Interviewer: What is the target, and where does the binder sit?

Designer: It is a cytokinin riboside 5'-monophosphate phosphoribohydrolase from Gammaproteobacteria. The site spans helices near its N-terminus and a neighbouring patch of helix, loops and strand.

Interviewer: The target sequence is: MLYFLIFLFMKATNNVKMNSWRIFQIMAEFVEGFEALGQINPSVSIFGSARLTKTDKNYKIAQNLSKKLSDAGFDIVSGGGSGIMEAANKGAFLGKSDSIGLNIVLPHEQKPNKYQDVSVNFKYFFARKVMFVHFATAYVYLPGGFGTMDELMEVLTLMQTGKIPKSPIILINKIFWQGLLNWFKKEFVTHKTINPQDLNLIQLVDNSQDALLIINEYYKNHQEKYIGTSMLDANKSL

The starting design, an 81-residue minibinder, is: SEEIRRRIAELAQELRNYTMLIRAIRERIANAEVTYNPERGPEDAARRLAEHNRRMNGVIAVLQAERARVLAEYRRLLAML

Predicted complex (target, then binder):
């Protein structure tokens, strides 16, 4: 898939006077991300606040879930920073599968956390956002701020419009998230800006075990999607 | 012929695009850094960097092969002029 997209881009630009070095730098970030994440193992993307400390129950839940998922064979992907991102990477780092950090380079950024088996450093936020979504089997959101909401809304939009397959979207911490879900019902559904069924994309839980069960159940039932795959669907990084 | 010359120009641009992408990937190899984990030491950092470089060099090899195919077609059309 990756090489087909590259070759298609090369043909699509062969009659355009465009030699922007920036475009090729962006493509190189996509190449690196696809090669790092185009592994045989399924992955789970975990999001949450950069600000929560090790003593926060949500930090402990993220770490515990990540360890359990890693031991179950899932690579774990986070934004590579502190807080929940660190907890997710730390749990996977201690587990049997890869801990993956999709780090963003900022002028005054905090350094990537130290619990990454695989690191990809992005200058461009939009290239990094694609990597969180494209390879994930499931998406897990712990409490967070605007960055967490940005990633949640992107995945919801892509699933609603059919741009990515429906798969688990799990919000952990009912107290934190319930207000948002109530607001979606009250405003989006009432004003008919989404269908009521679109809210069925979201699963709300309070602990790592429930999240693990949802993800394992989904994966168990969808492993066969790789059996008998056509040539168009079978190529990953080729 | 005008159509052959137009196609040659398109292939020339495609060749430059492949060259630029390969160069950008080589730049990422040259600038690659991994987060040092003192609990795992310098051998882990070196291993992770080597794995990154191996993956990226594999991509370069594929792109070089495709560029060579485009170059062959470019040369074939030039010979028709």
């Amino acid at each position: 898939m990756l090489y087909f997209l590259i070759f298609l881009f090369m043909k699509a630009t062969n009659n355009v006077k465009m030699n922007s070095w920036r475009i090729f730098q962006i493509m190189a970030e996509f190449v690196e991300g696809f090669e790092a994440l185009g592994q045989i193992n399924p992955s789970v993307s975990i999001f949450g606040s950069a600000r929560l400390t090790k003593t926060d129950k949500n930090y402990k839940i993220a770490q515990n879930l990540s360890k359990k998922l890693s031991d179950a064979g899932f690579d774990i992907v986070s934004g590579g920073g502190s807080g929940i991102m660190e907890a997710a990477n730390k749990g996977a780092f201690l587990g049997k599968s890869d801990s993956i950090g999709l780090n963003i380079v900022l002028p005054h950024e905090q350094k990537p956390n130290k619990y990454q088996d695989v690191s990809v450093n992005f200058k461009y936020f939009f290239a990094r956002k694609v990597m969180f979504v494209h390879f994930a089997t499931a998406y897990v959101y712990l409490p967070g701020g605007f960055g967490t909401m940005d990633e949640l809304m992107e995945v919801l939009t892509l699933m609603q419009t059919g741009k990515i397959p429906k798969s688990p979207i799990i919000l952990i911490n009912k107290i934190f998230w319930q207000g948002l879900l109530n607001w979606f019902k009250k405003e989006f559904v009432t004003h008919k800006t989404i269908n009521p069924q679109d809210l069925n994309l979201i699963q709300l839980v309070d602990n790592s075990q429930d999240a693990l069960l949802i993800i394992n159940e989904y994966y168990k039932n969808h492993q066969e999607k790789y059996i008998g795959t056509s040539m168009l669907d079978a190529n990953k990084s080729l | 012929s005008e159509e052959i010359r137009r196609r040659i120009a398109e292939l020339a641009q495609e060749l430059r695009n492949y060259t630029m992408l390969i160069r950008a990937i080589r730049e990422r190899i040259a600038n690659a850094e991994v987060t040092y984990n003192p609990e795992r030491g310098p051998e882990d950092a070196a291993r992770r960097l080597a794995e990154h470089n191996r993956r990226m060099n594999g991509v370069i090899a594929v792109l070089q092969a495709e560029r060579a195919r485009v170059l062959a077609e470019y040369r074939r059309l030039l010979a028709m002029l």

What kind of evidence do we have?

Designer: All structures and binding outcomes here are computational estimates, and none is measured. Each mutant is made from the best design so far and compared with it.

Interviewer: Is binding gained or reduced with Tyr18→Ile?

Designer: Reduced, by prediction, so tyrosine stays. On the binder's first helix, its ring lies against the target's Phe7 and Met10. The shorter isoleucine keeps only Met10. Losing the aromatic pairing probably outweighs the packing gained along the binder's second helix.

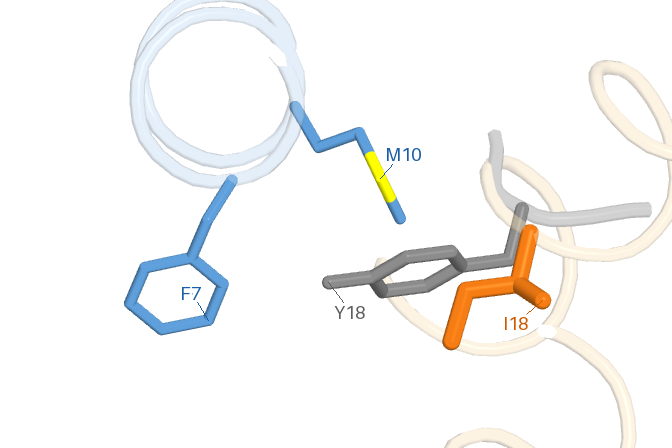
Tyr18→Ile beside target Phe7 and Met10, with the old side chain gray, the new one orange and target residues blue. In every panel, a dashed line is a polar contact in that particular model; the text counts only contacts that most of the models share.

Interviewer: Does the binder attach better after Ala9→Pro?

Designer: No, it is predicted to attach about as before, and alanine remains. This first-helix alanine has no lasting target contact, and proline only grazes the target's Asn14. Proline often disrupts helices, but no clear penalty shows here.

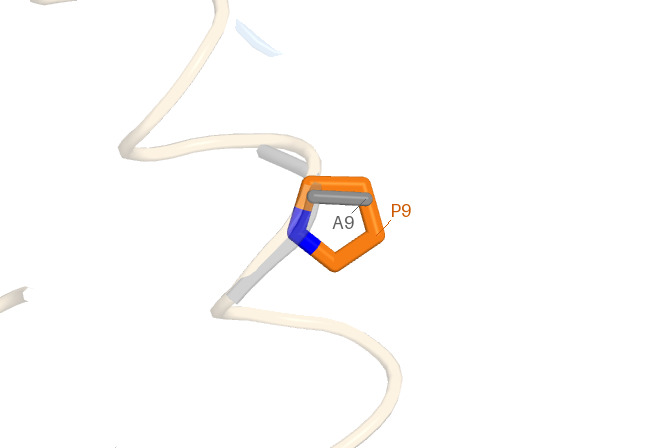
Ala9→Pro, with no target residue near enough to draw.

Interviewer: What is the expected effect of Leu21→Met?

Designer: Essentially none is expected, so leucine is kept. From the first helix, it touches the target's Met10 and Met27. Methionine also reaches target Phe24 and Ala28, but its flexible hydrophobic chain seems to do much the same job.

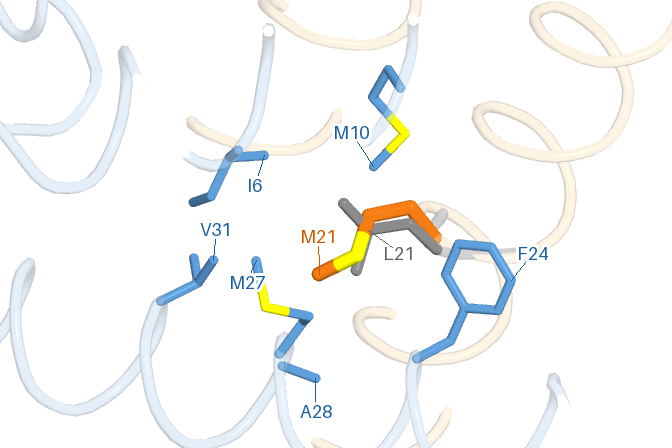
Leu21→Met among target Ile6, Met10, Phe24, Met27, Ala28 and Val31.

Interviewer: Do we gain or lose binding with Glu10→Thr?

Designer: Neither; predicted binding is about unchanged, and glutamate stays. It only brushes the target's Asn14 from the first helix, and threonine finds no steady partner, so there is apparently little to lose.

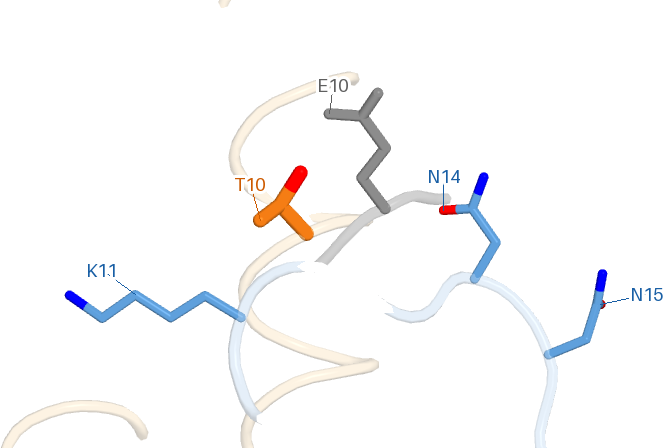
Glu10→Thr near target Lys11, Asn14 and Asn15.

Interviewer: Does Glu66→Gln make the binder hold on better?

Designer: No, the modelled hold is similar, so the mutation is left out. The second-helix glutamate rests against the target's Phe7, and glutamine gives that up. The contact may be minor, or offset by a new hydrogen bond from binder Asn17 to the backbone of target Met10.

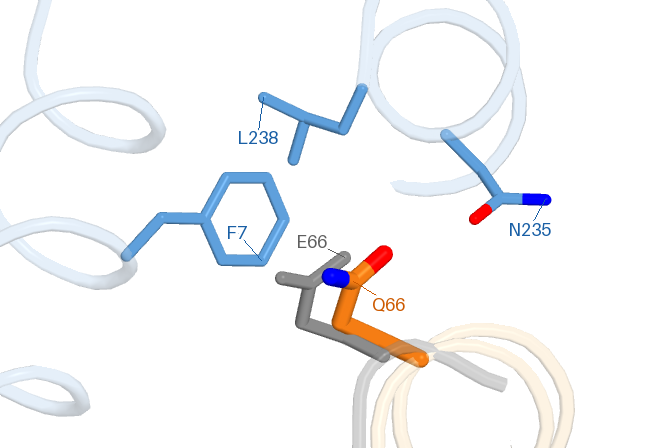
Glu66→Gln with target Phe7, Asn235 and Leu238.

Interviewer: What should we expect from Glu39→Leu?

Designer: It is expected to enhance binding, and this mutant becomes the best design so far. In a binder loop, glutamate hardly reaches the target's Lys114, whereas leucine settles against target Leu94. That hydrophobic pairing plausibly explains the gain, though other contacts shift too, with binder Thr35 moving from target Lys114 to Phe93.

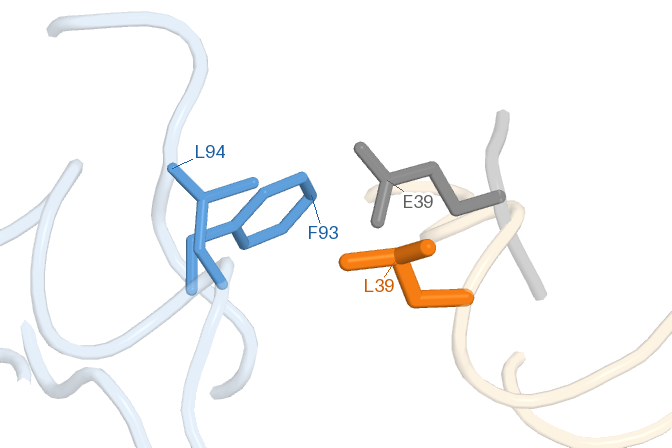
Glu39→Leu beside target Phe93 and Leu94, with the old binder laid onto the new pose.

Interviewer: With Leu39 in the binder, is binding gained or reduced by Glu10→Gln?

Designer: Neither, in the prediction, so glutamate remains. Glutamine sits more closely against the target's Asn14 and Asn15, which glutamate only skims. As threonine also makes little difference, this first-helix position appears to contribute little.

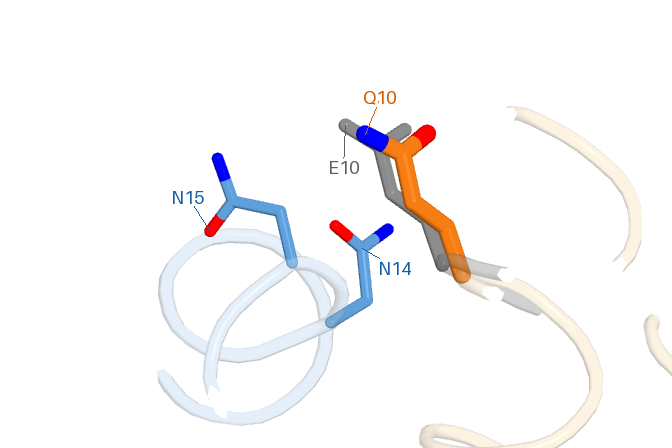
Glu10→Gln next to target Asn14 and Asn15.

Interviewer: Does the binder attach better with Leu39→Asp?

Designer: No, it is predicted to attach less well, and leucine stays. The short, charged aspartate loses the target's Leu94 and finds no replacement, while several other contacts revert to their earlier arrangement. Both acidic residues trail leucine, suggesting that this loop position prefers a hydrophobic side chain.

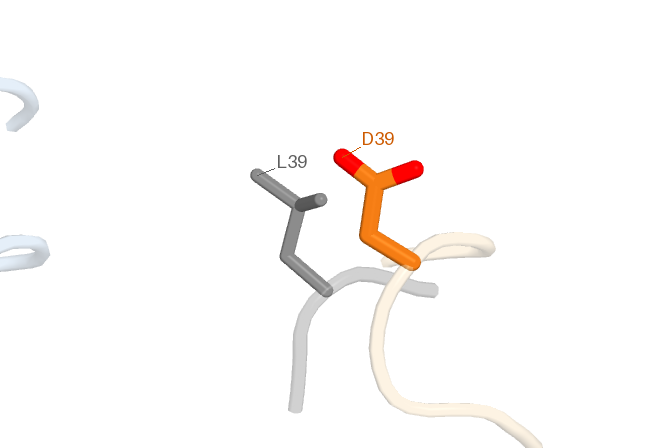
Leu39→Asp, with the old binder laid onto the new pose and no target residue close enough to draw.

Interviewer: How is Ala24→Val expected to affect binding?

Designer: It is expected to diminish binding greatly, so alanine is retained. This first-helix alanine nestles against the target's Trp21 and Phe24. Valine also meets target Gln25 and Ala28, but binder Arg28 loses its salt bridge to target Glu29. The branched side chain probably wedges apart closely fitted helices.

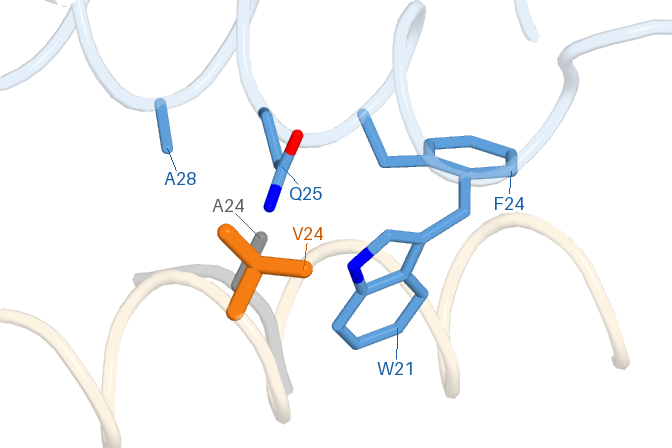
Ala24→Val against target Trp21, Phe24, Gln25 and Ala28.

Interviewer: Is binding gained or reduced with Arg48→Gln?

Designer: Sharply reduced, as computed, and arginine stays. In the best design so far, it reaches from the second helix to form a salt bridge with the target's Asp98. Glutamine, shorter and neutral, merely grazes target Asp117 and Ser119. The lost charge pair is the likely cause, although first-helix contacts also rearrange.

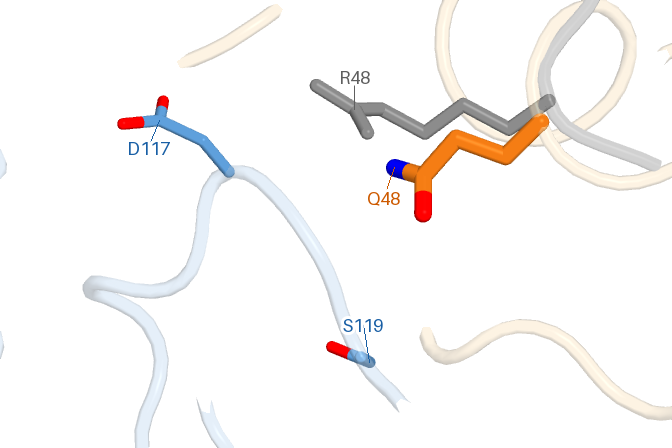
Arg48→Gln near target Asp117 and Ser119, with the old binder laid onto the new pose.

Interviewer: Does Leu21→Tyr improve attachment?

Designer: No, predicted attachment is far weaker, so leucine remains. It now lies among the target's Ile6, Met10, Phe24 and Met27, and tyrosine trades Ile6 for Val31. Since methionine is tolerated, this hydrophobic hollow may accept a flexible chain but struggle with a rigid ring bearing a polar hydroxyl.

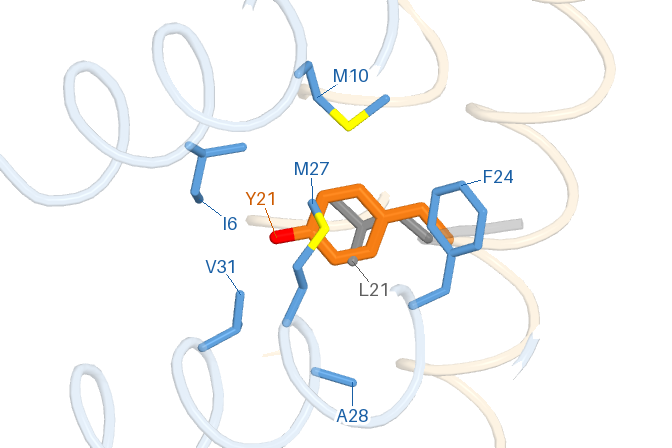
Leu21→Tyr among target Ile6, Met10, Phe24, Met27, Ala28 and Val31.

Interviewer: What is the expected effect of Ile25→Arg?

Designer: A large loss of binding is expected, and isoleucine is kept. From the first helix it covers the target's Ala28 and Val31. The mutant has no reliable modelled pose, so its contacts cannot be read, but burying a long, charged side chain on that nonpolar patch is probably costly.

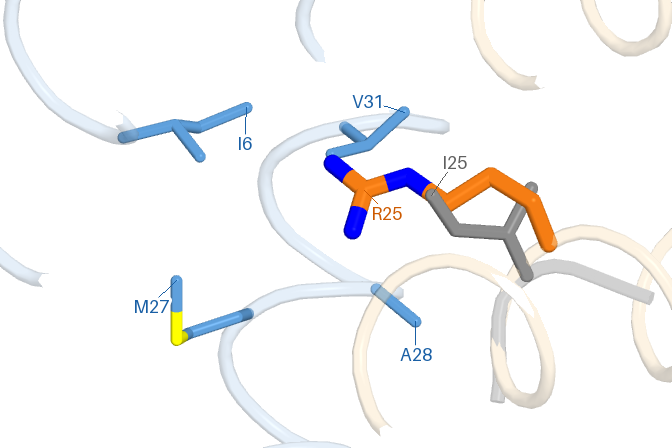
Ile25→Arg near target Ile6, Met27, Ala28 and Val31, with the mutant laid onto the earlier design's pose.

Interviewer: Do we gain or lose binding with Asn17→Trp?

Designer: We lose a great deal in the prediction, so asparagine stays in the first helix. Both side chains touch the target's Phe24, and elsewhere binder Met56 parts from target Glu35. Tryptophan may be too bulky, but the contacts do not explain so large a drop.

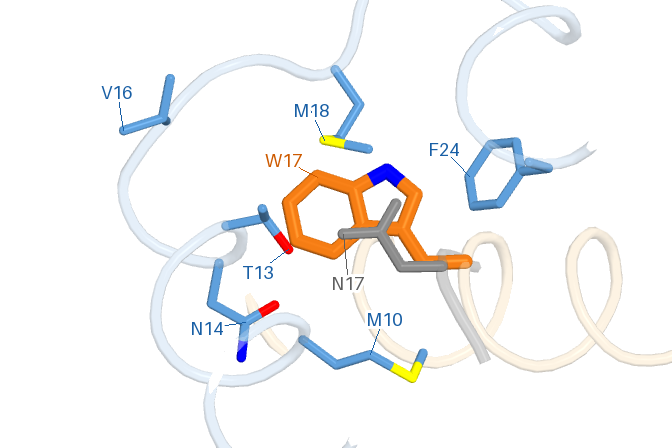
Asn17→Trp with target Met10, Thr13, Asn14, Val16, Met18 and Phe24.

Interviewer: Does the binder attach better after Glu27→Leu?

Designer: No, it is modelled to attach about as before, and glutamate remains. Either residue leans on the target's Trp21 from the first helix, so glutamate's carbon stem may already supply what that ring needs.

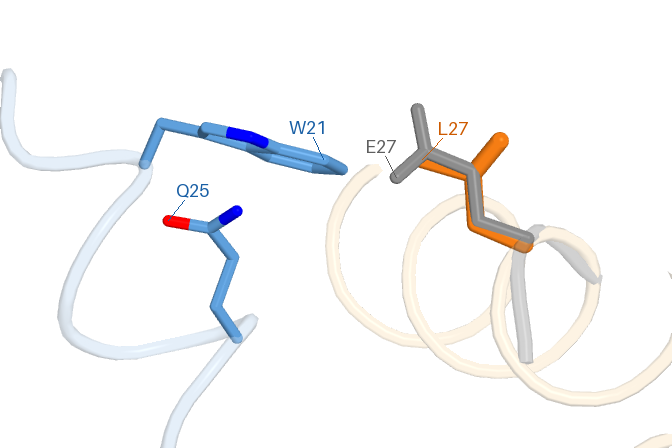
Glu27→Leu beside target Trp21 and Gln25.

Interviewer: What should we expect from Arg40→His?

Designer: It is expected to diminish binding, so arginine stays. From its binder loop, arginine forms a salt bridge with the target's Asp117 and hydrogen bonds to the target backbone at Ala92, Gly95 and Ser97. Histidine only skims Gly95 and Asp117, presumably lacking the reach and steady charge to sustain that network.

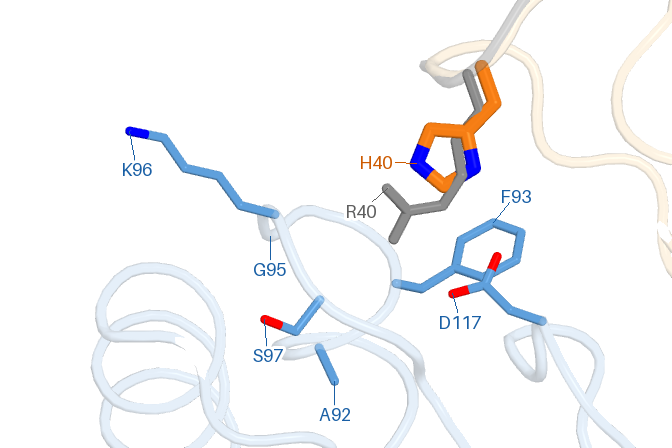
Arg40→His among target Ala92, Phe93, Gly95, Ser97 and Asp117.

Interviewer: Is binding gained or reduced with Glu14→Arg?

Designer: Neither; computed binding is much the same, and glutamate is kept. On the first helix it lightly touches the target's Met10, Lys11 and Asn14, while arginine rests against Asn14. Neither forms a salt bridge, which may be why reversing the charge matters so little.

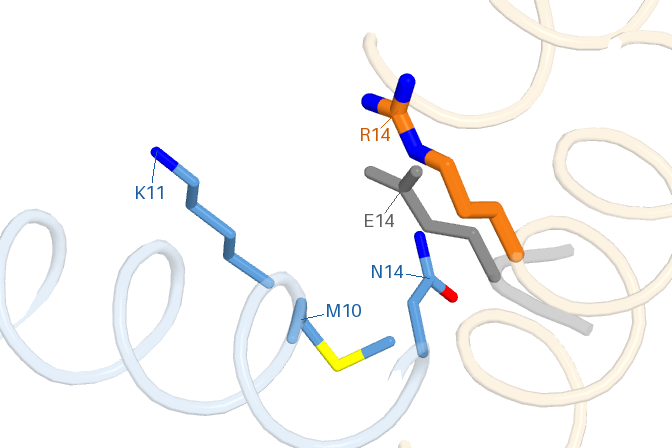
Glu14→Arg near target Met10, Lys11 and Asn14.

Interviewer: Does the binder attach better after Asn37→His?

Designer: Yes, it is predicted to attach better, and the mutation is carried forward. The loop asparagine touches the target's Phe93 and hydrogen-bonds to its backbone and to target Asp117. Histidine lies against both residues, and its own backbone bonds to that of Asp117. Binder Glu33 also gains a backbone pairing with target Asn121.

Better alignment along the target's strand may explain the gain, even though binder Leu39 leaves target Leu94 and binder Thr35 loses its contacts with target Phe93 and Gln116.

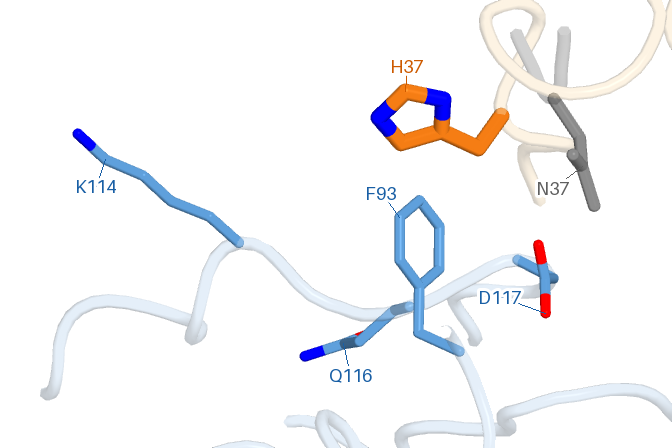
Asn37→His with target Phe93, Lys114, Gln116 and Asp117, the old binder laid onto the new pose.

Interviewer: Which design comes out best overall?

Designer: The one carrying Asn37→His/Glu39→Leu. It is predicted to bind far better than the starting design, with a confidently modelled interface.

Its sequence is: SEEIRRRIAELAQELRNYTMLIRAIRERIANAEVTYHPLRGPEDAARRLAEHNRRMNGVIAVLQAERARVLAEYRRLLAML

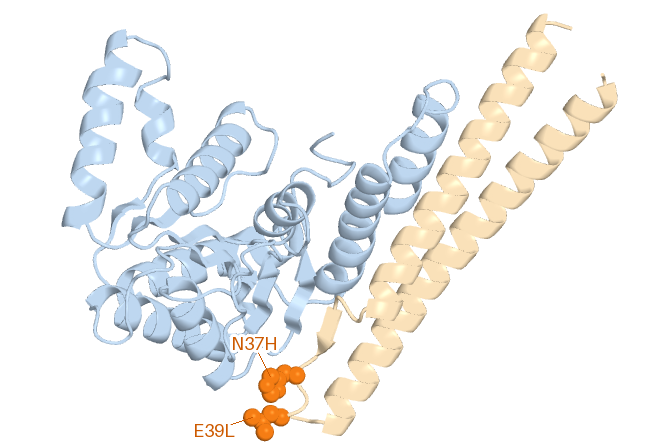
The final complex, with the target pale blue, the binder pale orange, and the changed side chains His37 and Leu39 as orange spheres.

Interviewer: So what does this target want from a binder?

Designer: Against the target's helices, the predictions favor a close, mostly hydrophobic fit. On the binder, that means an aromatic Tyr18, leucine or methionine at position 21, a small Ala24 and a nonpolar Ile25, with a compact Asn17 alongside. They also favor long, positive side chains at binder Arg40 and Arg48, facing target Asp117 and Asp98 respectively. Binder Arg28 bridges to target Glu29 and Glu32, though no mutant tests its worth.

The predicted gains come from the binder loop beside target Phe93, with histidine at 37 and a hydrophobic residue at 39. Leu39 ends up against that ring, so its original partner may not be essential.

The predictions argue against extra bulk at binder positions 17 and 24, tyrosine at 21, a positive charge at 25, an acid at 39, and shortening Tyr18, Arg40 or Arg48. The mutations tried at 9, 10, 14, 27 and 66 change little. Touching more of the target is not enough: the predictions favor side chains whose size and chemistry suit the surface they face.